# Reading the interface of a minibinder against a halobacterial endonuclease domain

The binder covers a patch of β-sheet on the target, together with the neighbouring loops and the end of a helix. This surface offers an exposed strand edge and a mixture of nonpolar and charged side chains. It belongs to a PD(D/E)XK endonuclease domain-containing protein from Halobacteria, and the sequence shown may be a single domain of that protein.

Target sequence: MKEAFQGLSEPQKKGDATEGIIKAEFLSRGIPVLVPESDNLPYDLVIDREPDLLRIQCKTASSNDDGKVRFETRSTRVKTQGYERAGYDGKIDYFAVYNPVIGETYLIPIQDAPKTGMEIRYQRTKNGQTARVNWHENYLIDTQLSGP

Starting minibinder, 65 residues: PLKRHMDVTQPSGDPLEKGIDAVRATANRILRKFPNAILYIRLLDLETGELLARFRADKHGMERQ

Computed backbone of the complex, before any changes:
């Protein structure tokens, strides 16, 4: 079990592992999780935070070993004559984002997500820039679930 | 009808009836939003992951398996 992410090379296999990790994060907190069977939905999970049913899109964040991770906030679908890219506004309530570099999971409210992609920083830069930075502490699951 | 899988956890030591009530409440909320769904539900021990009960639910009701 401790080798769950080692040897993963295909995006689908990494996505399935991320969904399992995120599901476990919710279940371990006593939050019911519904997994829809259809891959055509804009969300991967539904969680029950009585009285609300919240639609969750799971993402694996990527890194260049520079103290931050990034995930895409749009979907891309190949069509017969090109590509369709669509946002998630009105279709989901949160992104749930797994950072595999440090083993953290984030909840990103859809209203906080930029239109194309979002960077989450977990280490300070050498130049000390702090303006317009999305710090990981603000998006940890427990931070987001305990908020107002 | 669309099959959907649902997991619910309850703390070790809680009465099973409390977990059944929680499952029913969640299932009813989901079926109100997705009335044509068939839910396959596992009630799990929060601390051990042990399967405590299984249920099947649809718009006609919930049945323990």
């Amino acid at each position: 079990m401790k080798e769950a992410f080692q040897g993963l090379s295909e995006p689908q296999k990494k996505g399935d592992a991320t969904e399992g990790i995120i599901k476990a994060e919710f279940l371990s907190r006593g939050i019911p999780v519904l997994v829809p069977e259809s891959d055509n939905l804009p969300y991967d999970l539904v969680i029950d935070r009585e009285p609300d049913l919240l639609r969750i899109q799971c993402k694996t964040a990527s890194s260049n070993d520079d103290g931050k991770v990034r995930f895409e906030t749009r979907s891309t679908r190949v069509k017969t004559q090109g590509y369709e890219r669509a946002g998630y506004d009105g279709k989901i309530d949160y992104f749930a984002v797994y950072n595999p570099v440090i083993g953290e999971t984030y909840l990103i409210p859809i209203q906080d997500a930029p239109k194309t992609g979002m960077e989450i920083r977990y280490q300070r830069t050498k130049n000390g820039q702090t303006a317009r930075v999305n710090w990981h502490e603000n998006y940890l699951i427990d931070t987001q679930l305990s908020g107002p | 009808p669309l099959k959907r899988h649902m997991d619910v956890t309850q703390p070790s030591g809680d009465p099973l009836e409390k977990g059944i009530d929680a499952v029913r409440a969640t299932a009813n909320r989901i079926l109100r939003k997705f009335p044509n769904a068939i839910l396959y539900i596992r009630l799990l021990d929060l601390e051990t992951g042990e399967l405590l009960a299984r249920f099947r639910a649809d718009k006609h009701g919930m049945e323990r398996q």

All the structures and binding outcomes described here come from computation, and none has been measured.

In the starting design, the binder's first strand pairs with the target's backbone at Val33 and Val35, while the binder's helix lies across target Pro32, Leu34, Asp48 and Leu53. Each variant makes one replacement in the running best, which at first is the starting design.

## 1. H5S

Does H5S favour binding or disfavour it? Neither, the prediction suggests, so the starting design remains the running best.

His5, in the binder's first strand, makes a backbone-to-backbone hydrogen bond with target Val35. Serine offers the same backbone groups, which may explain the tolerance, although the variant cannot be placed reliably enough to confirm that the bond survives.

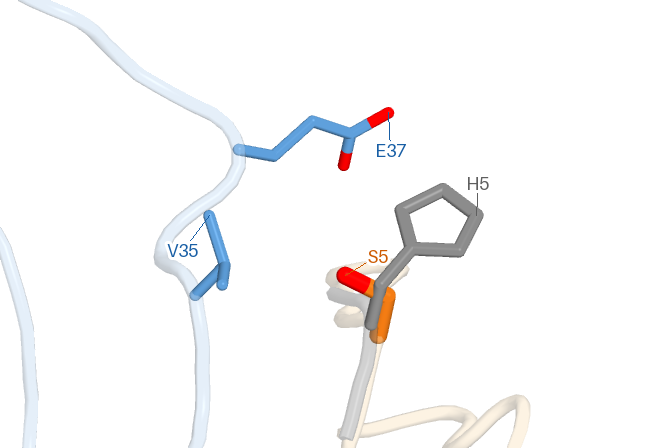
H5S beside target Val35 and Glu37, with the old side chain in gray, the new one in orange and the target's residues in blue. Here and below, any dashes link polar atoms that lie close in one sampled model; the text follows the consensus of the predictions, so the two can differ.

## 2. R29F

What is the expected outcome of R29F relative to the running best? Binding is likely comparable, and the replacement is not carried forward.

Arg29, on the binder's helix, forms a salt bridge with target Asp48 and rests against Glu50. Phenylalanine cannot form a salt bridge, so a penalty would seem natural. The variant's position on the target is uncertain, and the contacts do not explain why it holds level.

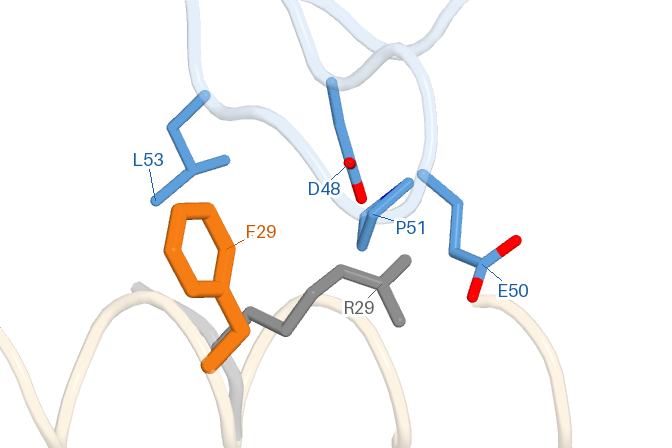
R29F overlaid on the earlier design's pose, with target Asp48, Glu50, Pro51 and Leu53.

## 3. T9I

How is binding after T9I best characterised? It is predicted to be impaired, and threonine stays.

Thr9, in the binder's first strand, touches target Leu27 and hydrogen-bonds to its backbone. Isoleucine is also branched near the backbone, but it is larger and has no hydroxyl. Either difference could be responsible, and there is no dependable model of this complex to separate them.

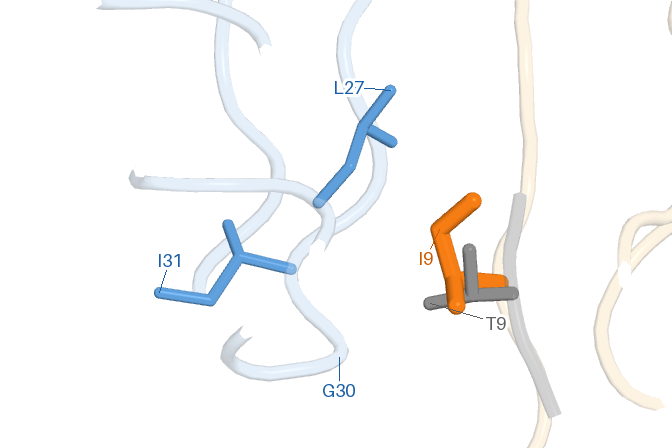
T9I overlaid on the earlier design's pose, with target Leu27, Gly30 and Ile31.

## 4. D7N

Does D7N compromise binding relative to the running best? Yes, it is predicted to, and the variant is set aside.

Asp7, in the binder's first strand, lies against target Lys23 and Leu27, forms a salt bridge with that lysine, and pairs its backbone with target Val33. Asparagine has nearly the same shape but no charge. Its contacts are uncertain, yet a penalty for so small a change suggests that the charge matters.

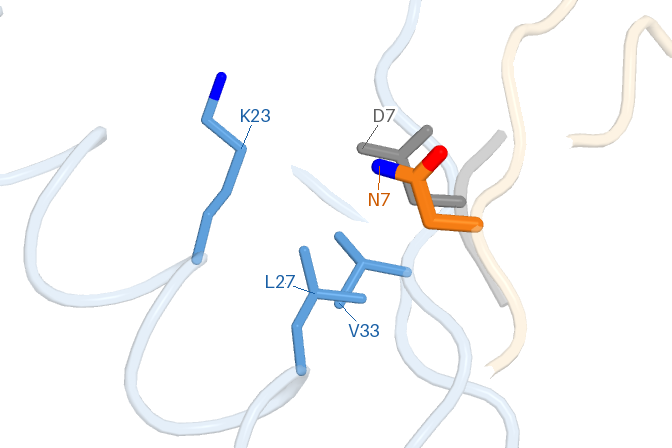
D7N with target Lys23, Leu27 and Val33.

## 5. L46A

Is binding up, down or flat after L46A? Down, as computed, so leucine is retained.

Leu46 sits in a binder loop and leans on Ser28 in a target helix. Alanine's lone methyl group is probably too short to cover that surface, though the modelling does not settle on a clear pose for the variant.

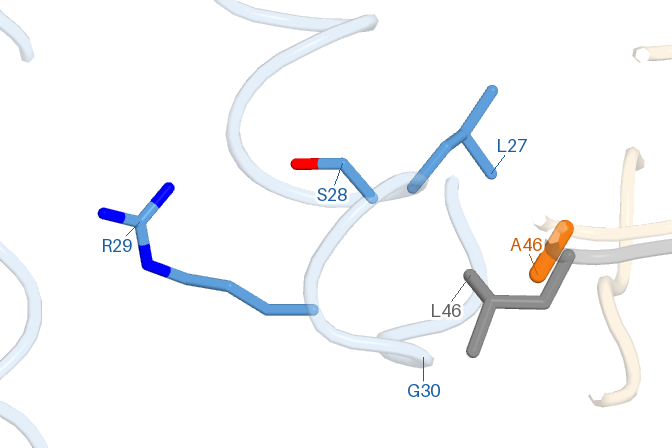
L46A with target Leu27, Ser28, Arg29 and Gly30.

## 6. F34W

Does the F34W variant bind less or more avidly than the running best? Far more avidly, by prediction, and it becomes the new running best.

Phe34, in the loop after the binder's helix, only grazes target Tyr43. Tryptophan instead packs against Val46 in a target strand, and binder Arg29 gains a contact with target Pro51. The larger indole ring plausibly reaches a nonpolar part of the sheet that phenylalanine leaves poorly covered.

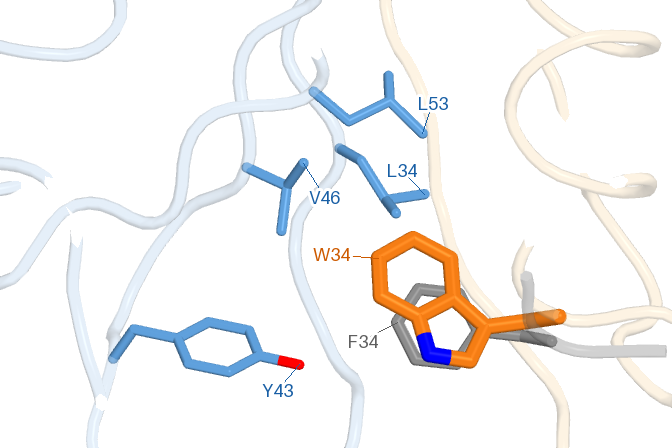
F34W with target Leu34, Tyr43, Val46 and Leu53.

## 7. T26V

Does T26V favour binding or disfavour it? The prediction is that it disfavours it, and the running best keeps threonine.

Thr26, on the binder's helix, contacts target Pro32 and Asp48 and hydrogen-bonds to the aspartate. Valine preserves both packing contacts but loses the bond, and binder Arg29 stops packing against Asp48. The likely cost is a methyl group beside a carboxylate that previously had a hydroxyl partner.

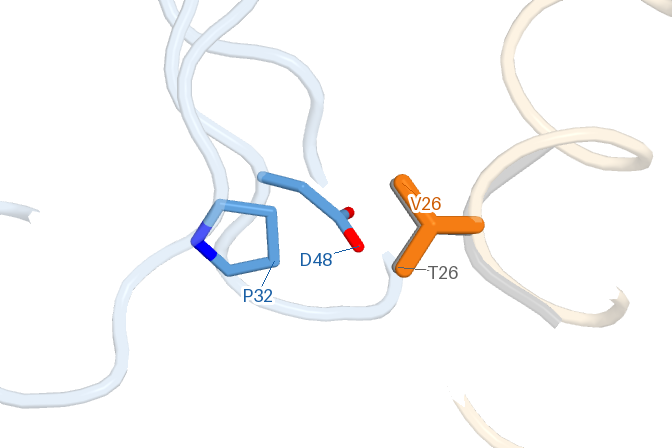
T26V with target Pro32 and Asp48.

## 8. R29L

What outcome is expected for R29L against the running best? Binding is likely to be severely impaired, so arginine stays.

Binder Arg29 now lies along target Asp48, Glu50 and Pro51, with a salt bridge to Asp48. Leucine is shorter and uncharged, presumably a poor match for this acidic patch, and the variant has no reliable pose. Phenylalanine is tolerated here in the starting design, so the arginine may matter more once Trp34 is present.

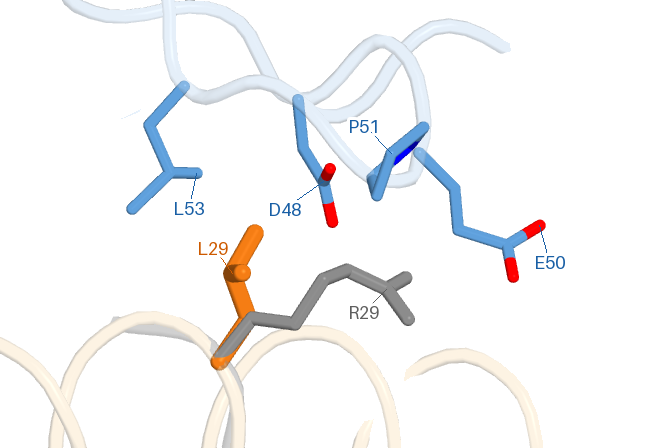
R29L overlaid on the earlier design's pose, with target Asp48, Glu50, Pro51 and Leu53.

## 9. K33T

How should the outcome of K33T be characterised? Predicted binding is essentially unchanged, and the replacement is not adopted.

Lys33, late in the binder's helix, rests on target Leu53, whereas the shorter threonine only brushes it. Since most of that contact can go without an evident penalty, it probably contributes little.

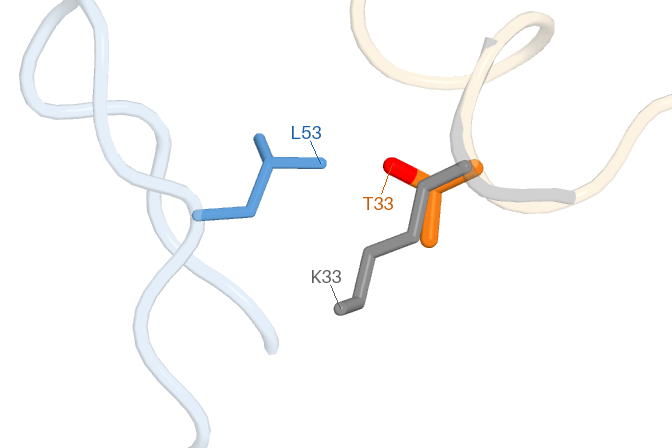
K33T with target Leu53.

## 10. L46A

Does L46A compromise binding now that the running best carries Trp34? Yes, modelled binding is weaker, and leucine again stays.

Binder Leu46 contacts target Ser28, while alanine makes no lasting contact with the target. The same outcome in both backgrounds suggests that this loop needs a side chain long enough to reach the target's helix.

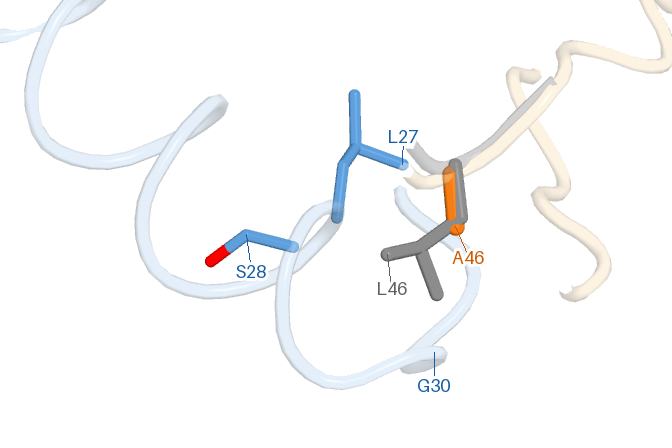
L46A with target Leu27, Ser28 and Gly30.

## 11. D7M

Up, down or flat: where does binding go after D7M? Down, according to the prediction, so aspartate is kept.

Methionine retains the backbone hydrogen bond with target Val33 and the packing against Leu27, but loses both the packing and the salt bridge with Lys23. Binder Arg42 also no longer sits close to that like-charged lysine. Any relief from repulsion is apparently too small to repay the lost charge pair.

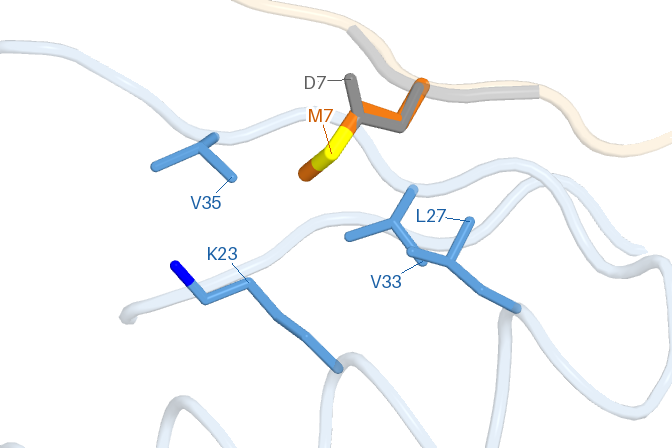
D7M with target Lys23, Leu27, Val33 and Val35.

## 12. I30L

Would the I30L variant bind less or more avidly than the running best? Far less avidly, as modelled, and it is dropped.

Ile30 projects from the binder's helix onto target Leu34 and Leu53. Leucine is equal in size and similarly nonpolar, but branches one carbon further out. No trustworthy pose emerges for the variant, so the need for isoleucine's particular shape, whether for packing on the target or within the binder, is an inference.

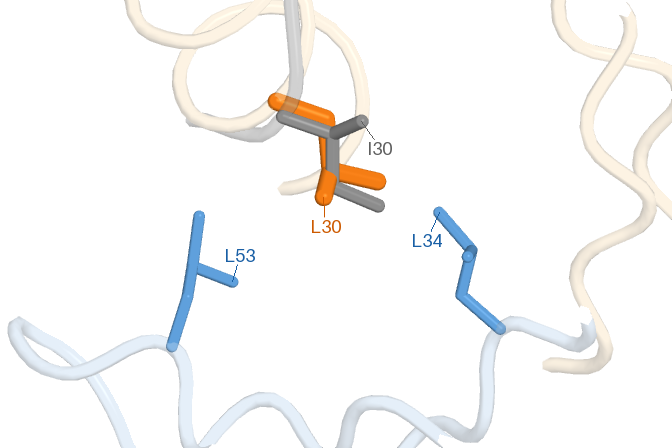
I30L with target Leu34 and Leu53.

## 13. M6L

Does M6L favour binding or disfavour it? It favours it in the prediction, and Leu6 joins Trp34 in the running best.

At this position in the binder's first strand, both methionine and leucine pack against target Leu34. Nearby, binder Lys3 gains packing against target Glu37. Leucine is more compact and less flexible, which may help seat the strand, although the similar contacts leave the reason open.

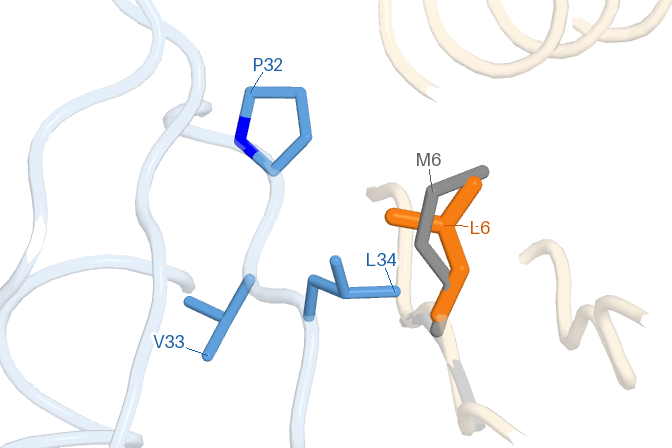
M6L with target Pro32, Val33 and Leu34.

## 14. D7K

What is the expected effect of D7K relative to the running best? Binding is likely much weaker, and the variant is set aside.

The replacement puts a positive charge where binder Asp7 pairs with target Lys23, with binder Arg42 already close to that lysine. The new arrangement cannot be modelled with confidence, but the pattern fits an electrostatic explanation: neutral asparagine and methionine are unfavourable, and reversing the charge carries a large penalty.

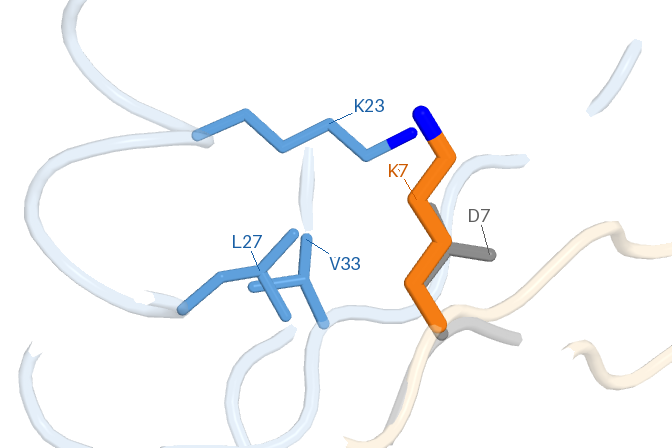
D7K overlaid on the earlier design's pose, with target Lys23, Leu27 and Val33.

## 15. H5M

How is binding after H5M best described? Computed binding is about the same, so histidine remains.

In the running best, binder His5 touches and hydrogen-bonds to target Glu37, besides pairing its backbone with Val35. Methionine keeps only the backbone bond. Together with H5S, this suggests that the position contributes mainly through its main chain.

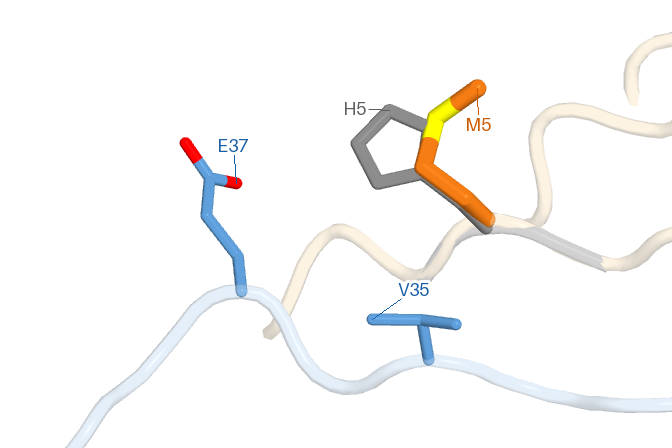
H5M with target Val35 and Glu37.

## 16. R29Y

Does R29Y compromise binding relative to the running best? Yes, the predicted loss is large, and arginine is retained.

Binder Arg29 now forms salt bridges with both target Asp48 and Glu50, and packs against these and Pro51. Tyrosine can donate a hydrogen bond but has no positive charge, and its placement is unresolved. As with R29L, the charge seems to count in the Trp34-containing designs, where arginine is more extensively engaged than at the start.

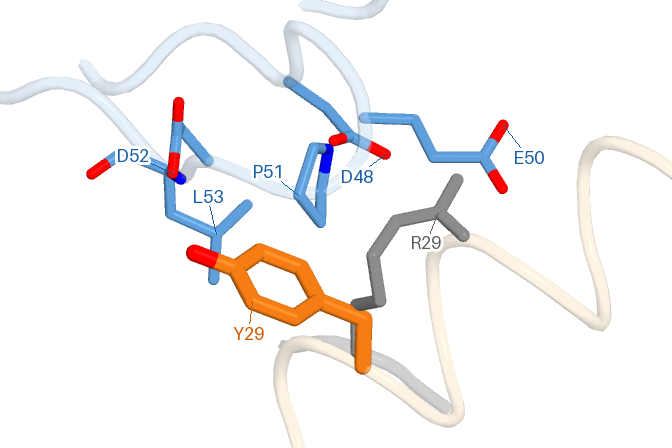
R29Y overlaid on the earlier design's pose, with target Asp48, Glu50, Pro51, Asp52 and Leu53.

## 17. L6F

Is binding up, down or flat after L6F? Sharply down, by prediction, so leucine stays.

Binder Leu6 sits against target Leu34, which binder Ile30 also contacts. Methionine and leucine both fit here, but a broad, rigid ring may crowd the shared space. Without a convincing pose for the variant, that explanation remains tentative.

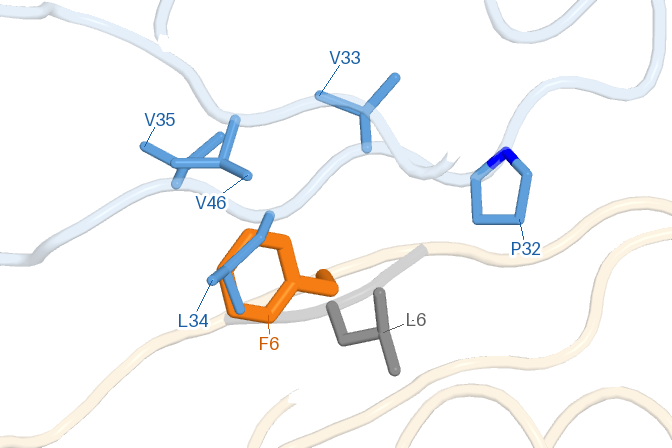
L6F overlaid on the earlier design's pose, with target Pro32, Val33, Leu34, Val35 and Val46.

## 18. R4F

Does the R4F variant bind less or more avidly than the running best? It is predicted to bind more avidly and becomes the running best.

Arg4, in the binder's first strand, lies on target Leu34 and Pro36, and phenylalanine covers the same residues. Both are nonpolar, so an aromatic ring plausibly suits them better than a flexible, charged chain. The gain comes despite losses elsewhere: binder Val8 leaves target Pro32, and target Asp48 loses its hydrogen bond from binder Thr26 and its packing with binder Arg29, though the salt bridge remains.

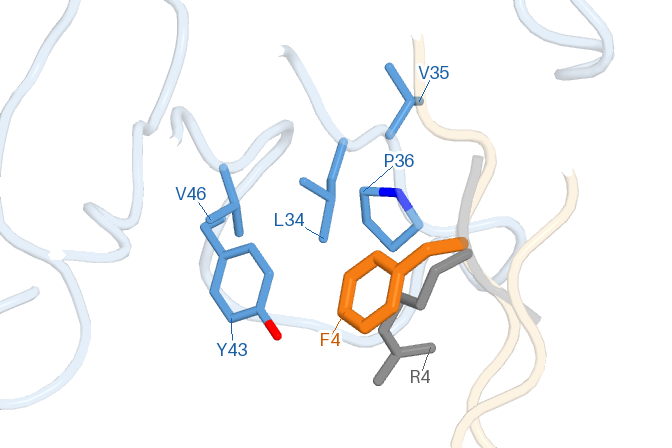
R4F with the old binder overlaid on the new pose, showing target Leu34, Val35, Pro36, Tyr43 and Val46.

## The resulting design

The best design overall carries F34W, M6L and R4F. It is predicted to bind far better than the starting design, and its interface is modelled with confidence.

Final sequence: PLKFHLDVTQPSGDPLEKGIDAVRATANRILRKWPNAILYIRLLDLETGELLARFRADKHGMERQ

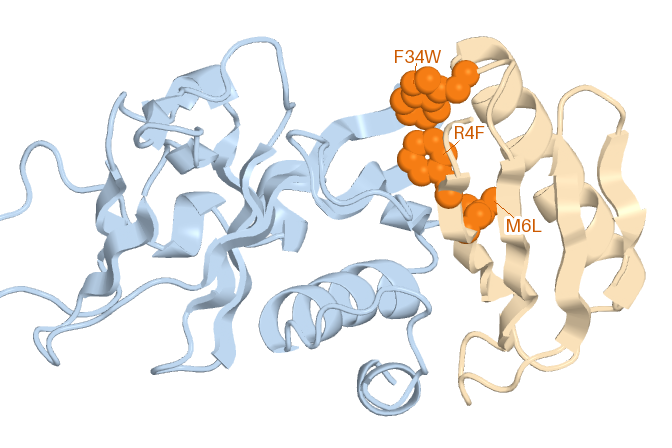
The whole final complex, with the target in pale blue, the binder in pale orange and the side chains that differ from the start as orange spheres.

## What this target wants from a binder

The predictions favour closely fitted nonpolar side chains over the target's sheet. That means binder Phe4 on target Leu34 and Pro36, binder Leu6 on target Leu34, binder Ile30 on target Leu34 and Leu53, and binder Trp34 on target Val46. Being nonpolar is not sufficient, since phenylalanine at position 6 and leucine at position 30 are both strongly disfavoured.

Around this centre, they favour complementary charges: binder Asp7 facing target Lys23, and binder Arg29 facing target Asp48 and Glu50. They argue against neutralising or reversing the charge at position 7 and, with Trp34 in place, against leucine or tyrosine at position 29.

They also prefer threonine to isoleucine at binder position 9 and to valine at position 26, although neither threonine retains its hydrogen bond to the target in the final model. At binder position 46, leucine reaches target Ser28 and is preferred to alanine. Binder positions 5 and 33 appear more forgiving, the former probably because its main contribution is backbone pairing with the target's strand edge.